# Fitting a nanobody to ribosomal protein uL11

How does a binder grip a surface that mixes charge with grease? This site on bacterial large ribosomal subunit protein uL11 sets charged loops beside helices with exposed hydrophobic side chains. A nanobody must cover the nonpolar parts while giving any buried polar group a partner.

Target: MAKKITRTMKIMAMGGAASPAKLGQKLGPYGIGAKFCQDFNAKTGDRRDELVPCVLTIYEDKTFEIVLKTSPVTYLLKKATGIEKGSSGKTAVAHISKDEVKKIAEYKLPDLNVDSLDAAIRSVEGTAKSMGIIVD

Starting nanobody: QVQLVESGGGLVQAGGSLRLSCGASGTDRKVNIFGWYRQASGKQRELVASIYIFGYTNYADSVKGRFTISRDNAKNTVYLQMNSLKPEDTAVYYCKASLGRDRSYYAYWGQGTQVTVSS

Modelled complex:
């Protein structure tokens, strides 16, 4: 029989760098903070400097499962273009090729609720334009 | 079904170079993130380098400037060029590949290849 779920939540932490100090208020009530951080950091060591979303499912016996996701599109675009901030809305701050947008879309596709790469590309392009990134 | 095969390990003198390769088979999808890890005898496995499908890379501080990770997306293959090798680089090197499948993110590991750097 499936274990009874106590809670499902989303956690975001930098890859390899989840800490009980930062997550204690969220995870303290469930008694899993140290174990979560250990497991998350072991699984995300290759994703340092990436903001890693995960879906955490906690069971009544204090076991848990995590499902790792890709970073938000805004974060991926900053990494690909090298900018630290998006535009305040006045001028372009960076350029990205259509091929690079396609690569990001391929990375995001498993996490997106879309059924085509073309839809994922349009989503990434829209976010890039809202950040002041020119797609060319 | 996804299989990773490492190659290119061996014995080399300090100051020498090796190039590791790891090919992913059993999938039509491009690997989202490749990683190279290493484990020296009696030590924990540590990240050496990783590379995203869109070209972004991470390196351990101990290998920066000496090692270069690269990938060939058409072949679904990752490489690690290791220059200026030191005895401290002696370890089993493991390839890791991360892919999305059924809206979940899965990691696959190779069996490892030995790199030995003699002084």
């Amino acid at each position: 029989m499936a274990k009874k779920i106590t809670r499902t939540m989303k956690i975001m932490a930098m890859g390899g760098a989840a800490s009980p100090a930062k997550l204690g208020q969220k995870l303290g009530p469930y008694g899993i903070g140290a174990k979560f951080c250990q497991d998350f950091n072991a699984k995300t060591g290759d994703r340092r400097d990436e903001l890693v979303p995960c879906v955490l499912t906690i069971y009544e016996d204090k076991t848990f499962e995590i499902v790792l996701k890709t970073s938000p599109v805004t974060y991926l675009l900053k990494k690909a273009t090298g900018i630290e901030k998006g535009s305040s809305g006045k001028t372009a701050v960076a350029h990205i090729s259509k091929d690079e947008v396609k690569k990001i879309a391929e990375y995001k596709l498993p996490d997106l609720n879309v059924d085509s790469l073309d839809a994922a590309i349009r989503s990434v392009e829209g976010t890039a334009k809202s950040m002041g990134i020119i797609v060319d | 079904q996804v299989q990773l095969v490492e190659s290119g390990g061996g014995l080399v003198q300090a100051g020498g170079s090796l190039r590791l390769s790891c090919g992913a088979s059993g999938t039509d999808r491009k690997v989202n993130i490749f990683g190279w890890y290493r484990q020296a005898s009696g030590k924990q496995r540590e990240l050496v380098a990783s590379i995203y499908i869109f070209g972004y890379t991470n390196y351990a501080d101990s290998v920066k400037g000496r090692f270069t990770i690269s990938r060939d997306n058409a072949k679904n293959t990752v490489y690690l060029q290791m220059n200026s090798l030191k005895p401290e680089d002696t370890a089993v090197y493991y390839c890791k590949a991360s892919l999305g499948r059924d809206r979940s993110y899965y990691a696959y590991w190779g069996q490892g290849t030995q790199v030995t750097v003699s002084s």

Every structure and binding effect described here is computed, not measured. Each step mutates the nanobody's parent sequence, the best design so far, and is compared with it. Numbering is sequential along each chain.

## Step 1: I53K, Y105I

Q: I53 in CDR2 rests on target Y107, and Y105 in CDR3 on target R47 and L68. What do lysine and isoleucine do?

A: Computed binding drops sharply, and no reliable pose emerges. Adding charge at a nonpolar contact and losing a ring could both contribute.

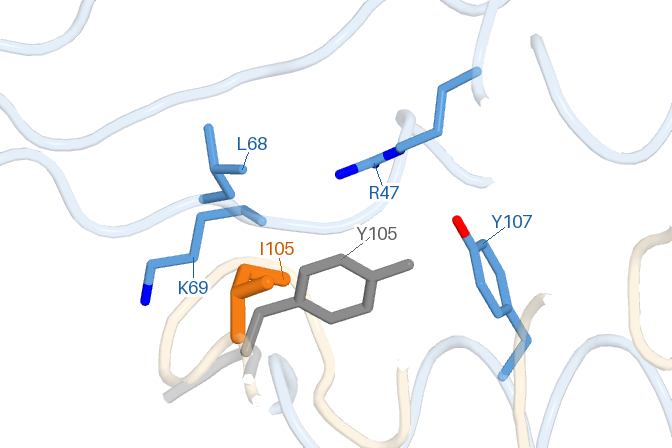
Y105I overlaid on the parent pose near target R47, L68 and Y107, with the old side chain gray, the new orange and the target blue. In every panel, a dashed line is a polar contact in that particular model; the text follows the consensus of the predictions, so the two can differ.

## Step 2: Y52A, R103D

Q: Y52 in CDR2 hydrogen-bonds to target E50, and R103 in CDR3 to target N113. What if one shrinks and the other reverses charge?

A: The variant ranks far worse and cannot be placed confidently. Alanine cannot make tyrosine's bond, and aspartate may repel nearby acids.

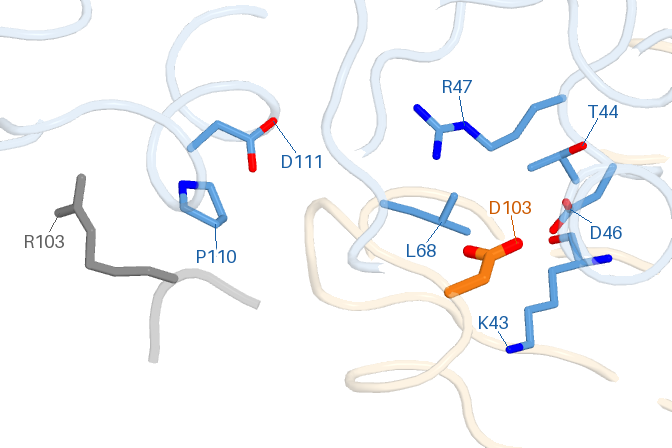
R103D overlaid on the parent pose near target D46, P110 and D111.

## Step 3: Y56W, S104A

Q: Y56 in CDR2 hydrogen-bonds to target K79, while S104 in CDR3 grazes target V67. How do tryptophan and alanine fare?

A: Computed binding goes up, and both are kept. W56 lies against target L76 and K79, while A104 stays peripheral. The broader ring plausibly helps, though neither mutation is tested alone.

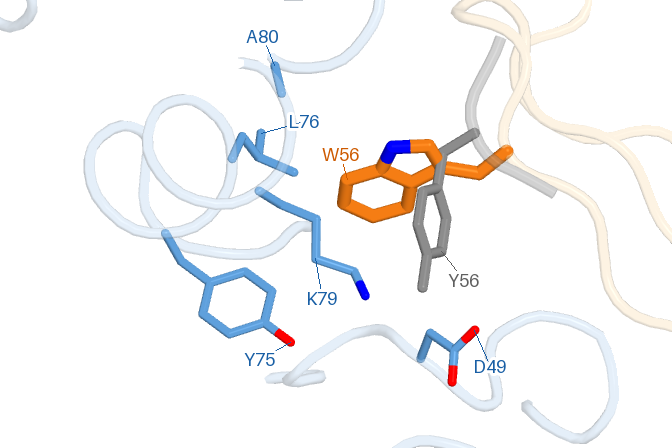
Y56W beside target L76, K79 and A80.

## Step 4: Y52F, A104T

Q: Y52 bonds to target E50, and A104 brushes target V67 and L68. What follows from removing one hydroxyl and adding another?

A: This ranks worse. F52 keeps its packing but loses the bond to E50, a likely cost, and T104 makes no lasting contact.

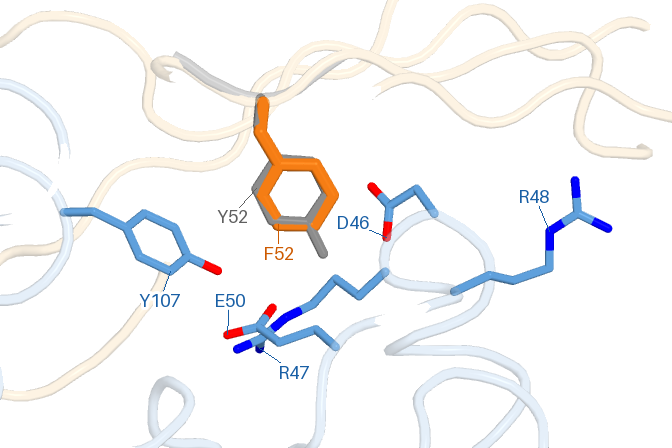
Y52F among target R47, E50 and Y107.

## Step 5: F54Y, N58Y

Q: In CDR2, F54 leans on target K103 and Y107, and N58 skims the loop around target R48. What about two tyrosines?

A: Computed binding falls steeply. Y54 keeps the same partners and Y58 meets R48, but W56 leaves target L76. These modest changes hardly explain the drop.

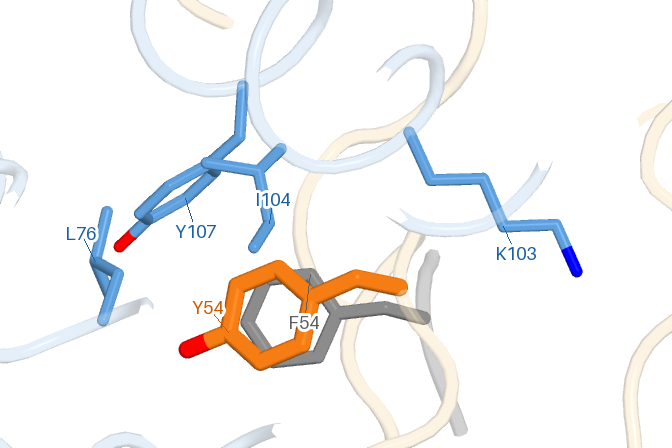
F54Y near target L76, K103 and Y107.

## Step 6: Y59F, S98G

Q: Y59 in CDR2 bonds through its backbone to target R48, and S98 in CDR3 grazes target D46. What does trimming both do?

A: The ranking is essentially level, so the parent sequence stays. F59 retains the backbone bond, which needs no hydroxyl, and G98 gives up only a marginal contact.

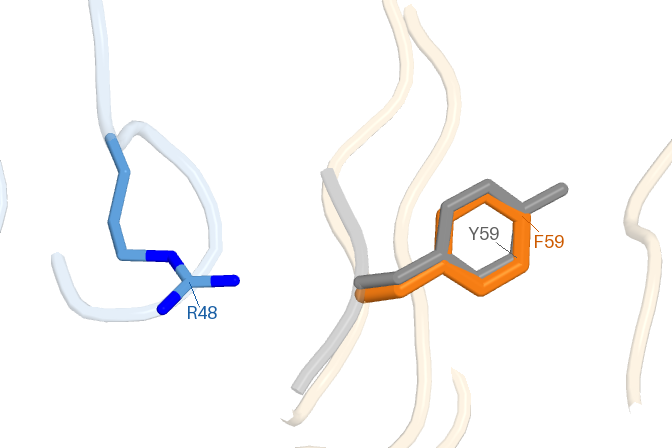
Y59F beside target R48.

## Step 7: K96Y, Y105W

Q: K96 in CDR3 salt-bridges target D46 and bonds to the backbone of target K43; Y105 touches target L68, T70, Y107 and P110. How do bulkier residues compare?

A: Computed binding goes down. Y96 hydrogen-bonds to D46 without pairing charges, and W105 keeps only T70 and Y107. Either loss could matter.

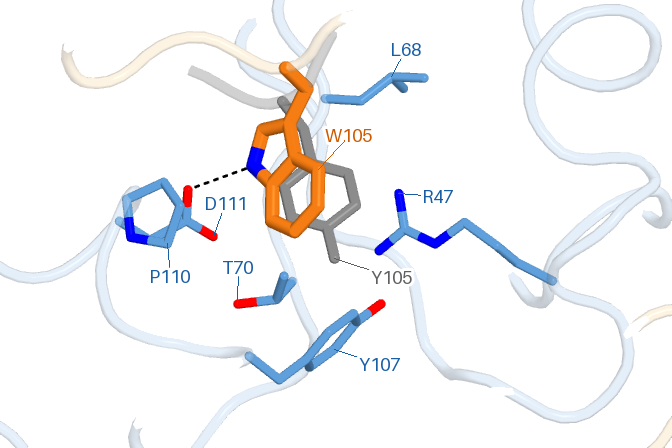
Y105W near target L68, T70, Y107 and P110.

## Step 8: I53R, N58D

Q: I53 now touches target E106, and N58 lies near target D46, R48 and D49. What happens when both carry charge?

A: The design ranks far worse, with no dependable pose. Position 53 may need a nonpolar residue, and D58 may repel the loop's aspartates.

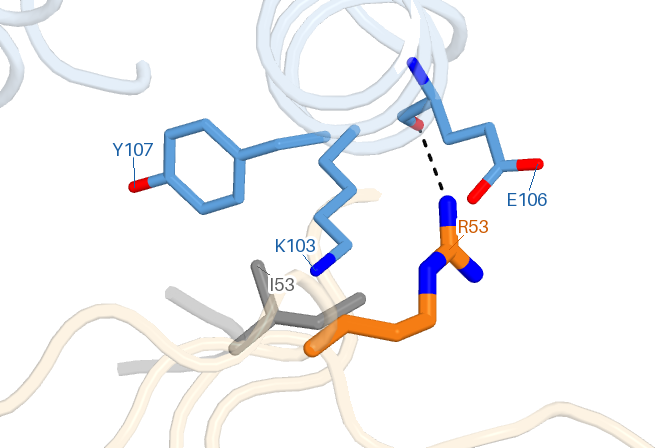
I53R overlaid on the parent pose near target K103, E106 and Y107.

## Step 9: F54I, Y105L

Q: F54 contacts target K103 and Y107, while Y105 spans target L68, T70, Y107 and P110. What if both rings become aliphatic?

A: The pair ranks better and joins the parent sequence. I54 touches K103; L105 meets T70 and forms a backbone-to-backbone hydrogen bond with L68. Smaller side chains may let the loops settle closer.

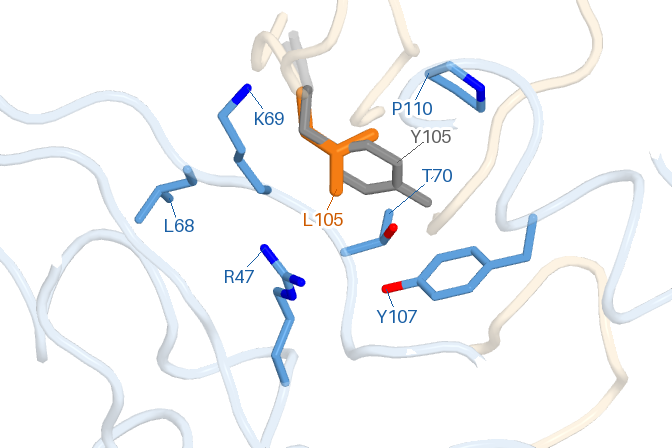
Y105L near target L68, K69 and T70.

## Step 10: Y52S, W56F

Q: Y52 sits among target R47, E50 and Y107, and W56 covers target L76 and K79. What does shrinking both do?

A: Computed binding goes far down. S52 loses steady contact and F56 reaches only K79, suggesting too little surface is covered.

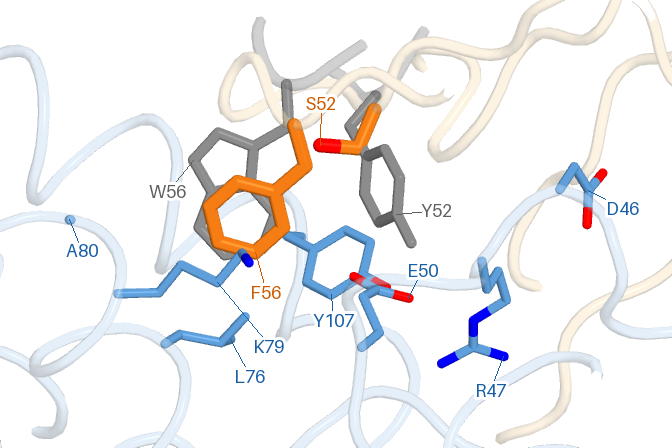
Y52S and W56F with target E50, L76, K79 and Y107.

## Step 11: Y52S, R103S

Q: Y52 bonds to target E50, while R103 uses its backbone to bond to target K69 and P110, despite K69's like charge. How do serines fare?

A: They rank far worse. S103 still bonds to P110, but S52 disengages. Every variant replacing Y52 has lost ground, which points toward that tyrosine.

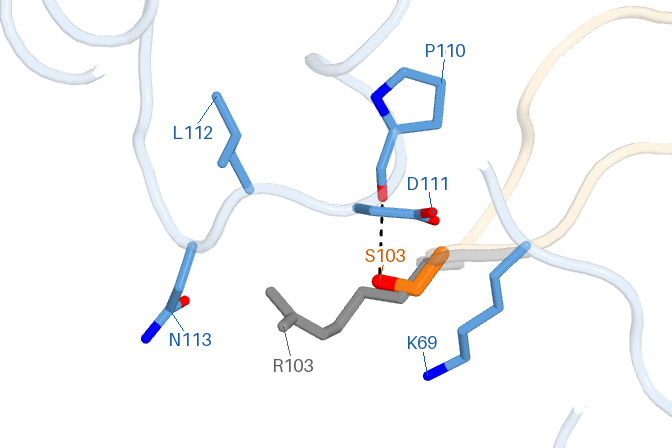
R103S near target K69, P110 and N113.

## Step 12: W56D, N58K

Q: W56 rests on target L76 and K79, and N58 on target R48. What do charges do here?

A: Computed binding plunges, leaving no trustworthy pose. Aspartate could pair with K79 but probably cannot replace the ring's packing, and lysine may repel R48.

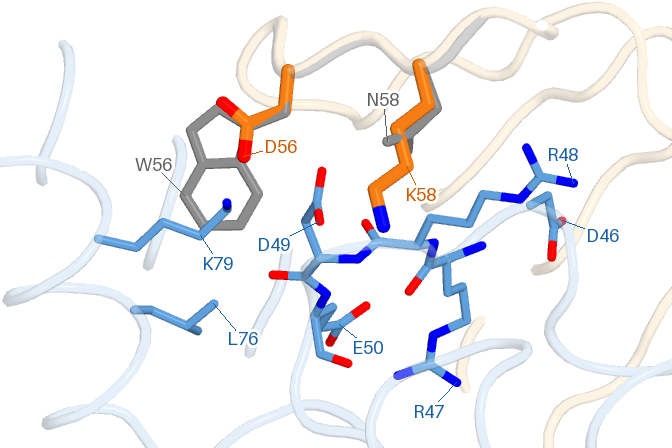
W56D and N58K overlaid on the parent pose near target R48, L76 and K79.

## Step 13: S50F, G100L

Q: S50 in CDR2 bonds to the backbone of target D46, and G100 in CDR3 brushes target P110. What if both grow?

A: The ranking is much worse and the pose uncertain. Phenylalanine lacks serine's hydroxyl, and either larger residue may crowd the interface.

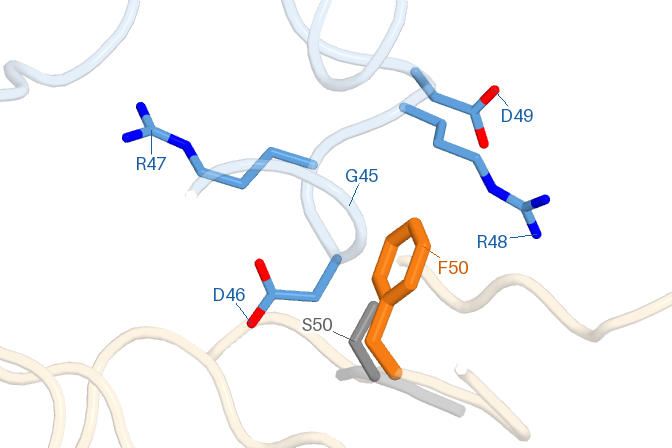
S50F beside target G45, D46 and R47.

## Step 14: I54G, S98D

Q: I54 contacts target K103, and S98 lies at the edge of target D46. How do glycine and aspartate compare?

A: They rank far worse, without a credible pose. Glycine removes a packing side chain, and D98 may repel D46.

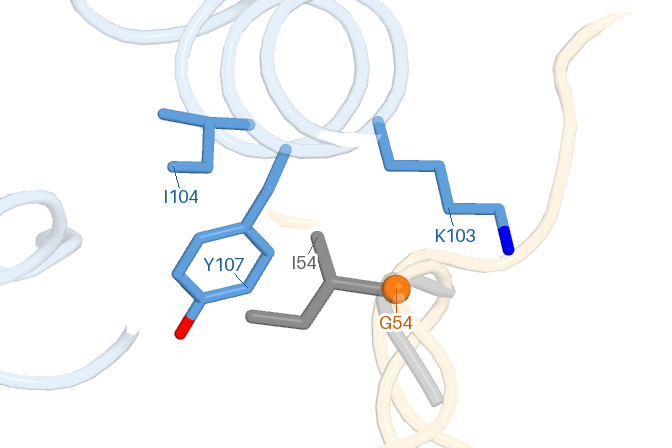
I54G overlaid on the parent pose near target K103, I104 and Y107.

## Step 15: S98G, R103F

Q: S98 grazes target D46, and R103's backbone holds target K69 and P110. What do glycine and phenylalanine change?

A: Computed binding decreases greatly. The pose shifts: F103 lands on target R47 and Y107, which the nanobody's I33 leaves, and G98 has no stable contact. Since step 6 tolerates S98G, F103 is the likelier cause.

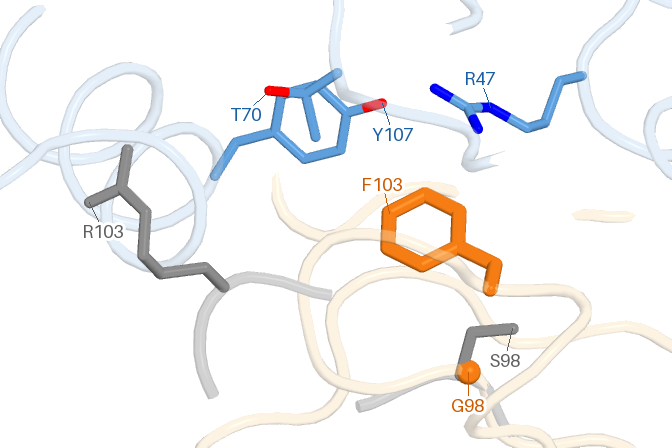
R103F and S98G near target R47, T70 and Y107, with the parent overlaid on the new pose.

## Step 16: Y59M, L105A

Q: Y59 now only brushes target R48, while L105 engages target L68 and T70. What about methionine and alanine?

A: The variant ranks worse. Neither new residue holds a contact; leucine's packing may have supported its backbone bond.

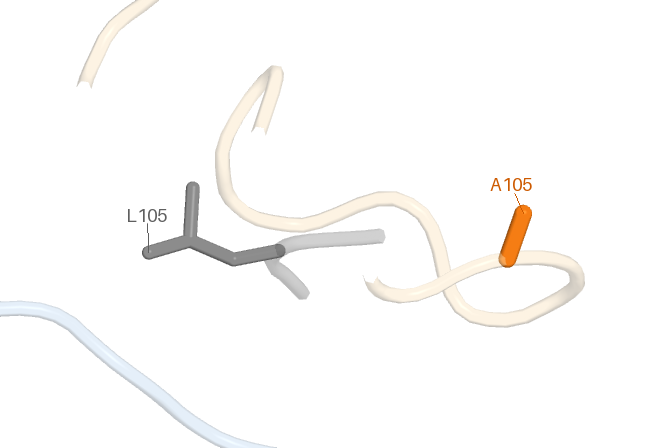
L105A, with the parent overlaid on the new pose and no target residue close enough to draw.

## Step 17: I33Q, R101Y

Q: I33 in CDR1 presses on target R47 and Y107, while R101 in CDR3 has no regular partner. What do glutamine and tyrosine bring?

A: Computed binding goes down heavily. Q33 bonds to the backbone of target D46, and Y101 touches target R47, L68, T70 and Y107. These contacts apparently cannot replace isoleucine's nonpolar fit.

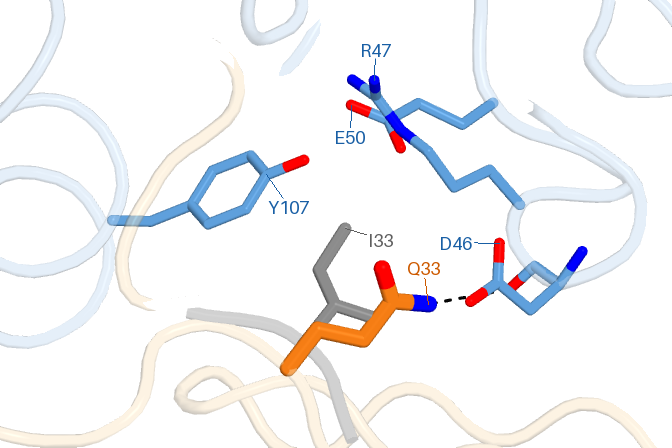
I33Q among target D46, R47 and Y107.

## Step 18: N32L, Y106R

Q: N32 in CDR1 touches target Y107 and bonds to its backbone; the nanobody's Y106 in CDR3 makes no lasting contact. How do leucine and arginine fare?

A: Computed binding rises, and both are kept. L32 covers target Y107 and P110, R106 stays unengaged, and the nanobody's K30 gains a salt bridge to target E106. These gains may outweigh the lost bond, though the mutations are not separated.

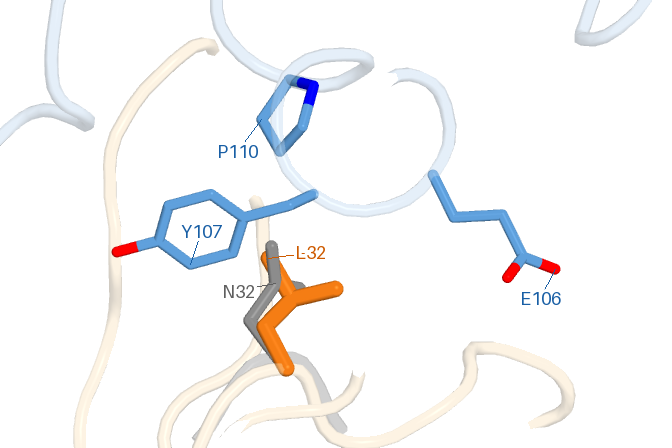
N32L beside target E106, Y107 and P110.

## What this target wants

The best design carries N32L, F54I, Y56W, S104A, Y105L and Y106R. It ranks far better than the start, with a confidently predicted interface.

Final nanobody: QVQLVESGGGLVQAGGSLRLSCGASGTDRKVLIFGWYRQASGKQRELVASIYIIGWTNYADSVKGRFTISRDNAKNTVYLQMNSLKPEDTAVYYCKASLGRDRALRAYWGQGTQVTVSS

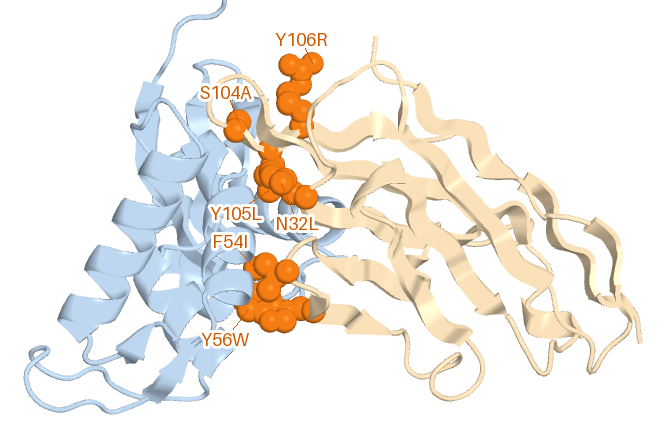
The final complex, with the target pale blue, the nanobody pale orange and mutated side chains as orange spheres.

The predictions favor aliphatic residues at nanobody positions 32, 33, 53 and 54 around target Y107, tryptophan at 56 over target L76 and K79, and leucine at 105 beside target L68 and T70. Polar anchors complete the grip: the nanobody's Y52 bonds to target E50, its K96 pairs with target D46, and its S50 and framework Y37 hold that aspartate's backbone.

They disfavor shrinking 52 or 56, placing charge at 53 or 56, making 33 polar, crowding 50 and putting an aromatic ring at 103. Because the mutations come in pairs, each of these preferences remains an inference.